# Minibinder design review: Aspergillus short-chain dehydrogenase

The target is a short-chain dehydrogenase from Aspergillus.

Target sequence: MTESNIVLITGANTGIGYHIVRALYSAEKPYTIIVASRDLSKGEAAITAVKAEFPSSLNELIPLQVDVEYDGSIKEAHDAIESKFGKLDTLVNNAGTVS

Starting binder sequence: MIILKKGKYIIINIQIAKDIPLEEAKELIEAAENSYELPNAVIYAKDGIYTVIMPENISDEEKEKIAKKLVKIIEEELNR

The predicted pose of the binder on its target:
């Protein structure tokens, strides 16, 4: 596997989160971008749109369902990413309800 | 809940200014080790965590400028 920087973004299907996904996807450095959203279908739609906008990019987009109102959901997402990729380099916490 | 790890683990918290006024955020900048002021956002680093304070109602163009600055910050941290 080509070494890339693993970034988890919550609330990534809309707003500033979506713009961060676009900026990472179009960047020249290698990123694997976890597009986390409460509604998986909205995350998948955002991925489709970003790929269509930047068709030359070789970066990776992965949808993930994360309900930040569910206690422990961010930790579960982090653990799953670490299990699959061996690391998580950056967390962008955008959608959370901060308690 | 944010899980903090030492090393090159970068955490970026985005806060909408409606919950934290930008003037209050400027006090945080004065105490910060590193900060960036943008026309519609403040970004500061403290204890290895980046905080972004931005208004709720800004244009997509301004959101894109903030997003591009954040990516630049991520890339600079990866090179340290």
């Amino acid at each position: 596997m080509t070494e890339s920087n693993i970034v988890l973004i919550t609330g990534a299907n809309t707003g500033i989160g979506y713009h961060i996904v676009r900026a990472l996807y179009s960047a020249e450095k290698p990123y694997t971008i976890i597009v986390a959203s409460r509604d998986l279908s909205k995350g998948e739609a955002a991925i489709t749109a970003v790929k269509a906008e930047f068709p030359s990019s070789l970066n990776e987009l992965i949808p993930l369902q994360v309900d930040v109102e569910y206690d422990g959901s961010i930790k579960e997402a982090h653990d799953a990413i670490e299990s699959k990729f061996g690391k998580l380099d950056t967390l962008v916490n955008n959608a959370g309800t901060v308690s | 809940m944010i899980i903090l790890k030492k090393g090159k683990y970068i955490i970026i918290n985005i806060q909408i200014a409606k919950d934290i006024p930008l003037e209050e955020a400027k006090e945080l900048i004065e105490a910060a080790e590193n900060s960036y002021e943008l026309p519609n956002a403040v970004i500061y680093a403290k204890d290895g965590i980046y905080t972004v304070i931005m208004p709720e109602n800004i244009s997509d163009e301004e959101k894109e400028k903030i997003a591009k600055k954040l990516v630049k910050i991520i890339e600079e941290e990866l090179n340290r």

None of these binders has been made or tested; all structures and binding effects are computed predictions.

## The binder's second helix and first strand

With the starting design as the baseline, E64Y keeps predicted affinity about level. Binder E64 forms a salt bridge with target R22, whereas tyrosine rests against target H19, R22 and A23. The ring's broader contact may offset the lost charge pair. The edit is not kept.

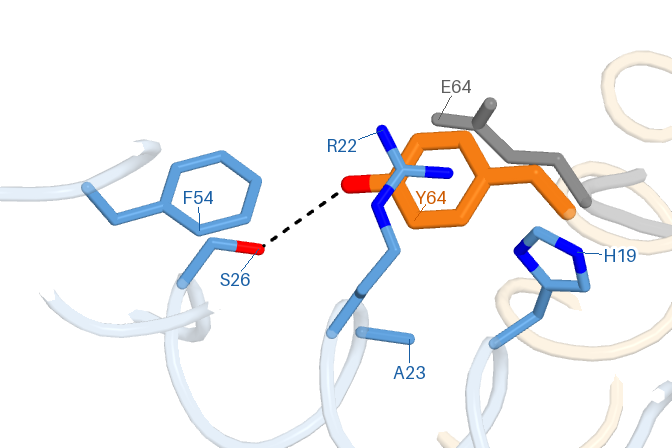
E64Y near target H19, R22 and A23, with the old side chain gray, the new one orange and target residues blue. Dashes in these pictures mark polar contacts in a single prediction; the discussion ignores those that don't recur across predictions.

The I12V+D60S mutant is predicted to bind much like the baseline. Valine preserves the binder strand's backbone hydrogen bonds to target L91 and N93 and its contact with target V92, while serine only grazes target H19, which D60 lies against. Both smaller side chains appear tolerated, but neither is carried forward.

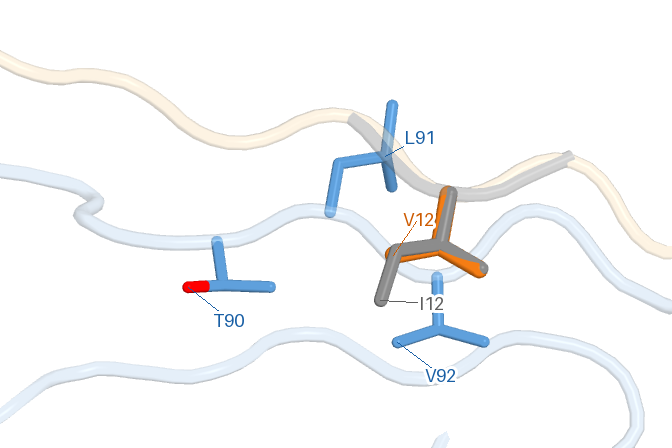
I12V beside target T90, L91 and V92.

## The N-terminal loop and the paired strand

K5A is expected to leave the complex essentially unchanged. Neither lysine nor alanine makes a lasting target contact from this binder loop position, which probably explains the indifference. The baseline stands.

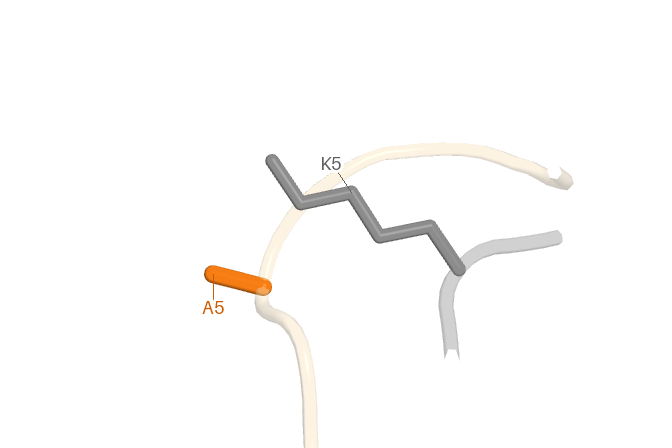
K5A, with the old binder overlaid on the new pose and no target residue close enough to draw.

Against the baseline, K6F+I11T raises predicted affinity. Binder K6 has no stable partner, but phenylalanine nestles among target H78, I81, E82, K87 and L88, where nonpolar side chains and the carbon stems of charged ones can shelter a ring. Binder position 11 stays marginal, brushing target L91 and now N93. The binder's N-terminus also engages: M1 meets target N93, and I2 meets target V68 and I74. The contacts point to F6, though this mutant cannot separate the edits. Both enter the baseline.

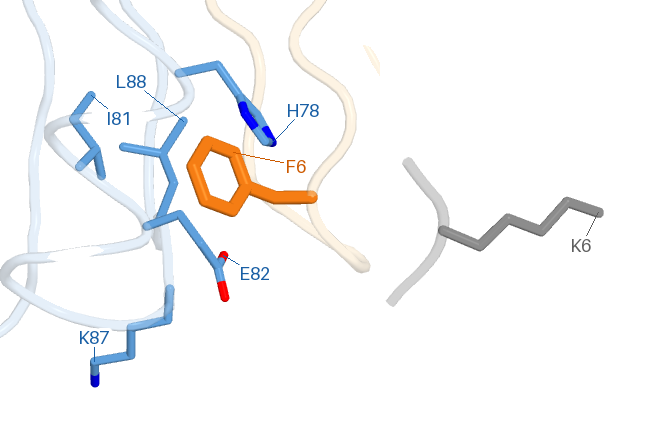
K6F among target H78, I81, E82, K87 and L88, with the old binder overlaid on the new pose.

The I12F+I16V mutant is a weaker predicted binder than the baseline. Binder F12 retains the backbone bonds and adds target T90 to its contacts, while the shorter V16 nearly loses touch with target T97. The newly acquired contacts of binder M1 and I2 disappear. Either bulk at 12 or lost reach at 16 could be responsible, and both edits are dropped.

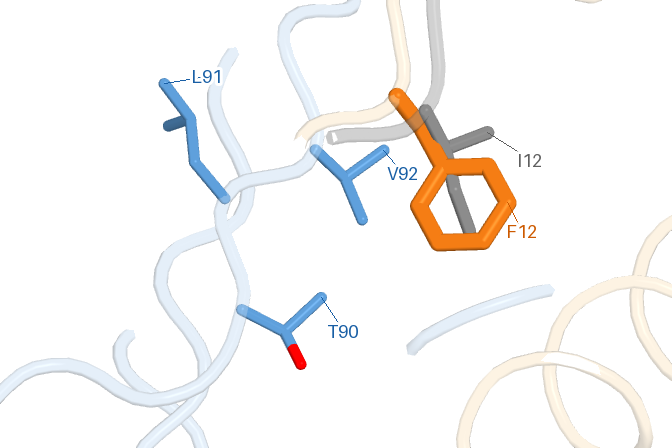
I12F beside target T90, L91 and V92.

I12T is expected to weaken the complex. The binder shifts, and its strand slips in register: residue 12 bonds to the backbone of target D89 and L91 instead of L91 and N93, and binder I14 now pairs with target L91. A nonpolar side chain against target V92 may help hold the register, since valine preserves it and the similarly shaped but polar threonine does not. I12 stays.

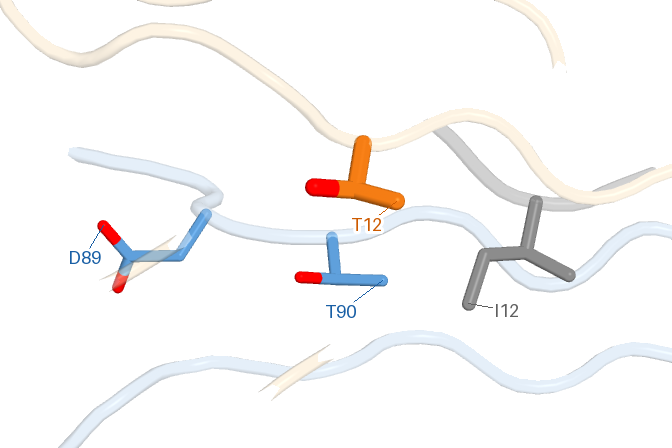
I12T near target D89 and T90, with the old binder overlaid on the new pose.

Relative to the baseline, N13H+D60S lowers computed affinity. Histidine, like asparagine, hydrogen-bonds to target N93 and also leans on it, while serine again withdraws from target H19. Binder Y9 gains target H78, but M1 and I2 lose contacts. D60S appears tolerated alongside I12V, so suspicion falls on the bulkier histidine, without proof. Neither edit is kept.

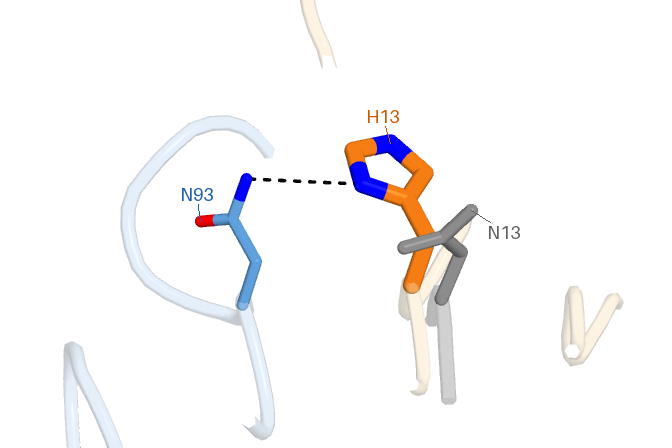
N13H beside target N93.

## The helix face and the loops flanking the strand

The A67L+I74L mutant is predicted to bind far more weakly than the baseline. Binder A67 sits against target H19 and I20, and binder I74 against target T90. The mutant docks differently, with L67 on target I16 and L74 on target I20. Leucine plausibly overfills the space that suits alanine, although the edits are not separated. Both are discarded.

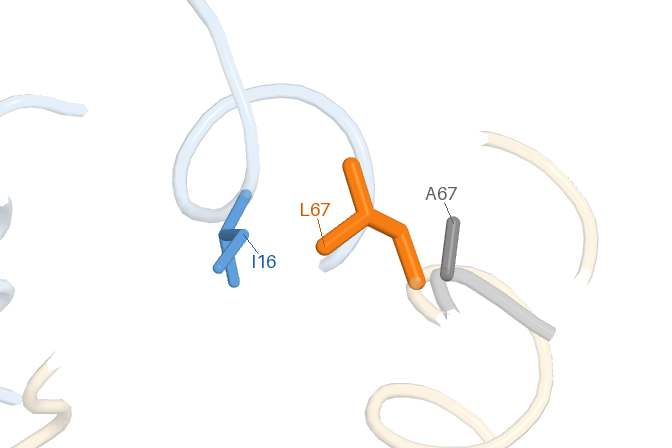
A67L near target I16, with the old binder overlaid on the new pose.

F6A is expected to loosen the complex. Alanine gives up the ring's whole patch, target H78, I81, E82, K87 and L88. Binder L4 moves onto target I74 and L91, while binder M1 and I2 lose contacts. Because T11 is still present, this single edit supports a contribution from the phenylalanine itself, which stays.

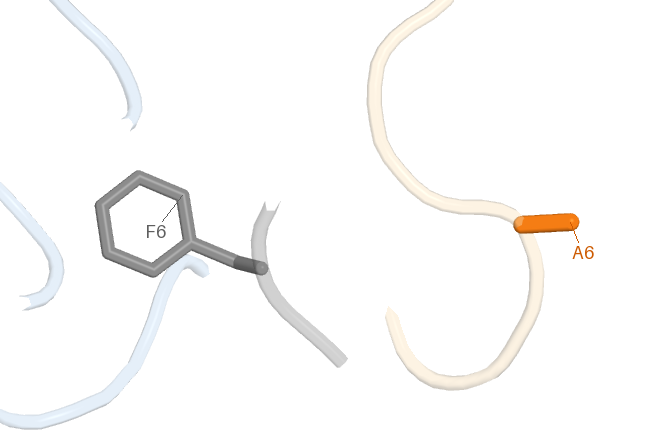
F6A, with the old binder overlaid on the new pose and no target residue within drawing range.

Compared with the baseline, A17S raises predicted affinity. Neither side chain at this binder loop position touches the target steadily, but neighboring binder I16 gains contact with target V98. Serine may adjust the loop at the strand's end; direct contacts do not explain the gain. A17S joins K6F+I11T in the baseline.

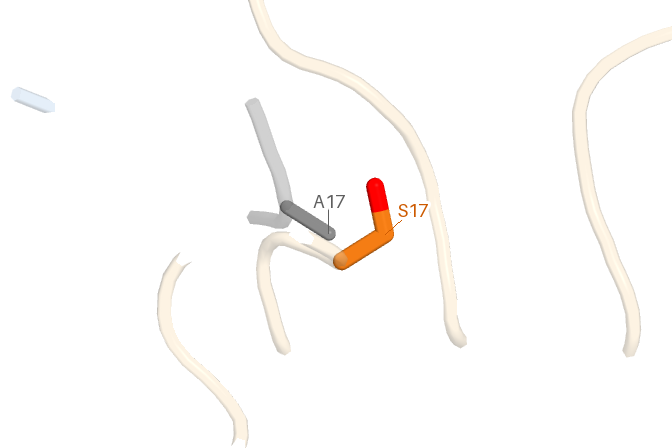
A17S, with no target residue near enough to show.

## The strand's margin and the N-terminus

The T11E+E56R mutant is a far weaker predicted binder than the baseline. Where binder T11 only skims target L91 and N93, glutamate lies against the first and hydrogen-bonds to the second. Binder position 56 has no steady target contact either way, and binder M1 and I2 lose contacts. Placing a charge beside a leucine may be costly, but the charge reversal at 56 could also matter. Neither is retained.

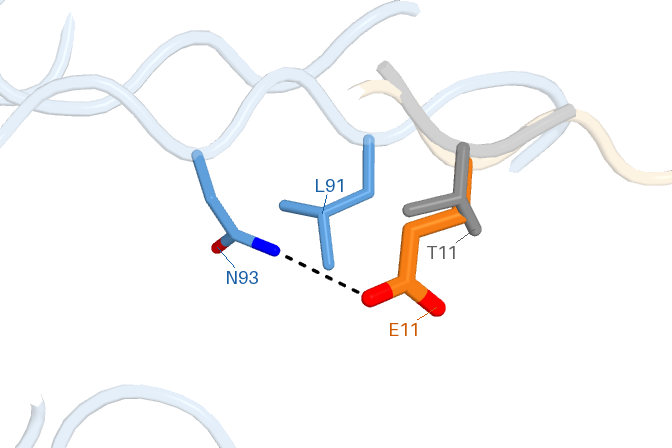
T11E beside target L91 and N93.

I2V+K5N is expected to weaken the complex greatly. Binder I2 fits against target V68, I74 and L91 and makes a backbone hydrogen bond to target N93; in this baseline, binder K5 makes one to target H78. Neither replacement holds a contact, and binder F6 loses target I81 and E82. The loop seems to peel away, perhaps because valine fills the hydrophobic patch less well. The baseline stands.

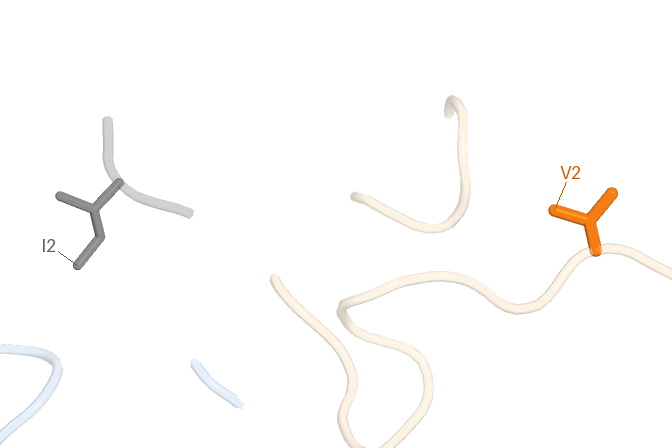
I2V, with the old binder overlaid on the new pose and no target residue close enough to appear.

## The second helix and the N-terminal loop

Set against the baseline, K63E sharply lowers modelled affinity. Binder K63 lies along target I16 and H19, whereas glutamate meets target G15 and I16 and leaves H19. Binder F6 and Y9 pick up contacts as M1 and I2 lose theirs. Lysine's long stem may fit better, and another negative charge near binder D60 and E64 may unsettle the helix. K63 stays.

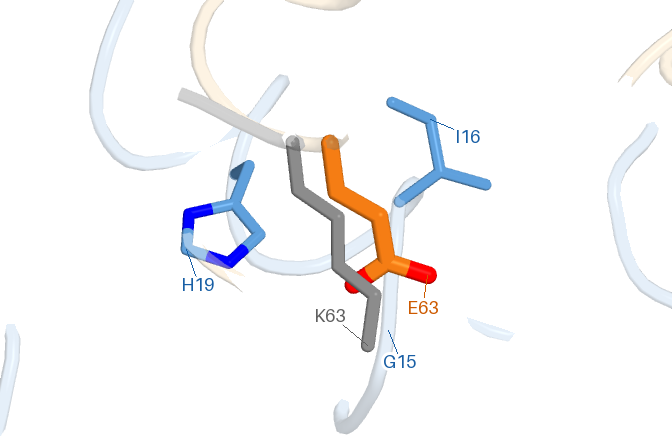
K63E near target G15, I16 and H19.

The I2T+K8E mutant is predicted to be a much weaker binder than the baseline. Threonine abandons target V68, I74 and L91 and scarcely reaches N93, while binder position 8 only brushes target L88 before and after. Binder M1, K5 and F6 also shed contacts. As with valine, this suggests position 2 needs more hydrophobic bulk, though neither mutant isolates it. Both edits are dropped.

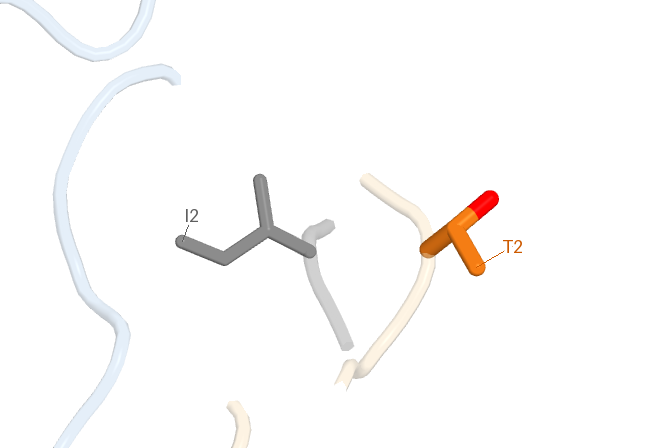
I2T, with the old binder overlaid on the new pose and no target residue near enough to draw.

V71M is expected to weaken the complex severely. Methionine touches target A23 and L24 just as valine does. Binder I74 gains target Y31 and binder Y9 gains target H78, but N-terminal contacts are lost. The longer side chain may alter how the helix seats. V71 stays.

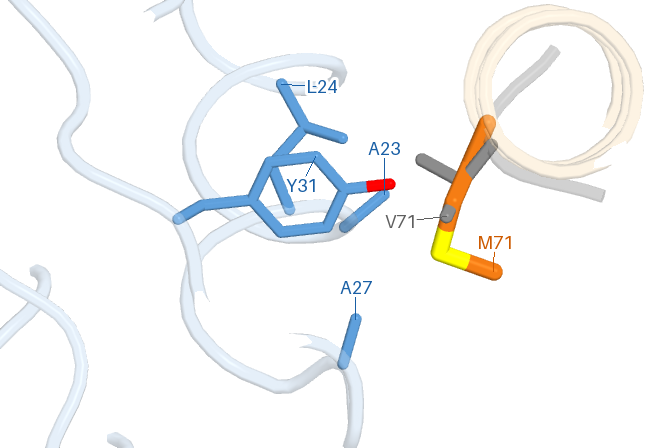
V71M among target A23, L24, A27 and Y31.

Relative to the baseline, L70I greatly lowers predicted affinity. Both isomers contact target I20, so the local contacts do not explain the loss. Binder Y9 and I14 gain contacts while M1 and I2 lose some. Isoleucine branches closer to the backbone and may suit this helix less well. The edit is not kept.

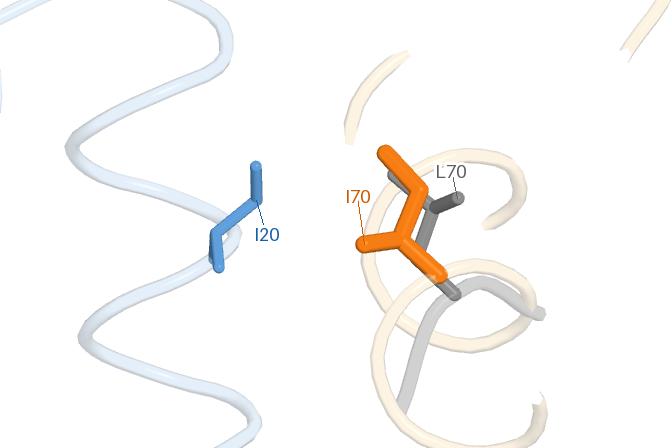
L70I beside target I20.

## The whole interface

The best design carries K6F+I11T+A17S. It is predicted to bind far better than the start, and its interface is modelled with confidence.

Final binder sequence: MIILKFGKYITINIQISKDIPLEEAKELIEAAENSYELPNAVIYAKDGIYTVIMPENISDEEKEKIAKKLVKIIEEELNR

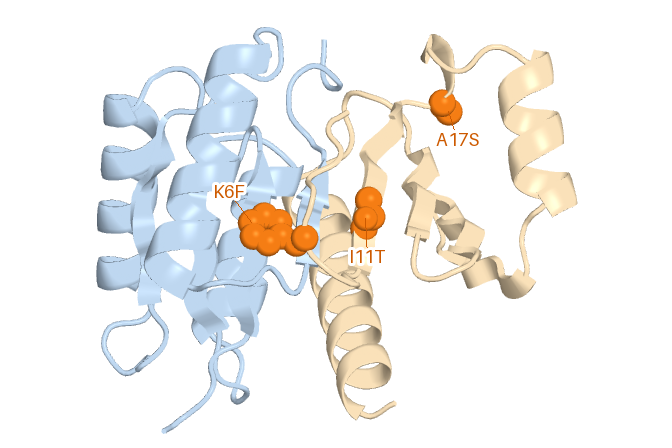
The final complex, with the target pale blue, the binder pale orange and the side chains of K6F, I11T and A17S as orange spheres.

The predictions favor a binder strand whose I10, I12 and I14 pair with the backbone of target D89, L91 and N93. Binder position 12 suits a medium aliphatic side chain; threonine and possibly phenylalanine are unfavorable. Just beyond the strand, serine is preferred to alanine at 17.

In the binder's N-terminal loop, they favor a large hydrophobic ring at 6, against target H78, I81 and L88, and probably isoleucine at 2, against target V68, I74 and L91. Contacts from binder M1 and I2 vanish in most mutants predicted to be weaker, even after distant edits, so they deserve checking after any change.

On the binder's second helix, facing target I16, H19, I20, A23 and L24, the predictions favor lysine at 63, leucine at 70, compact valine at 71 and probably small alanine at 67, while 64 accepts glutamate or tyrosine. They argue against glutamate at 63 and perhaps at strand position 11, and against added bulk or altered branching on the helix's hydrophobic face.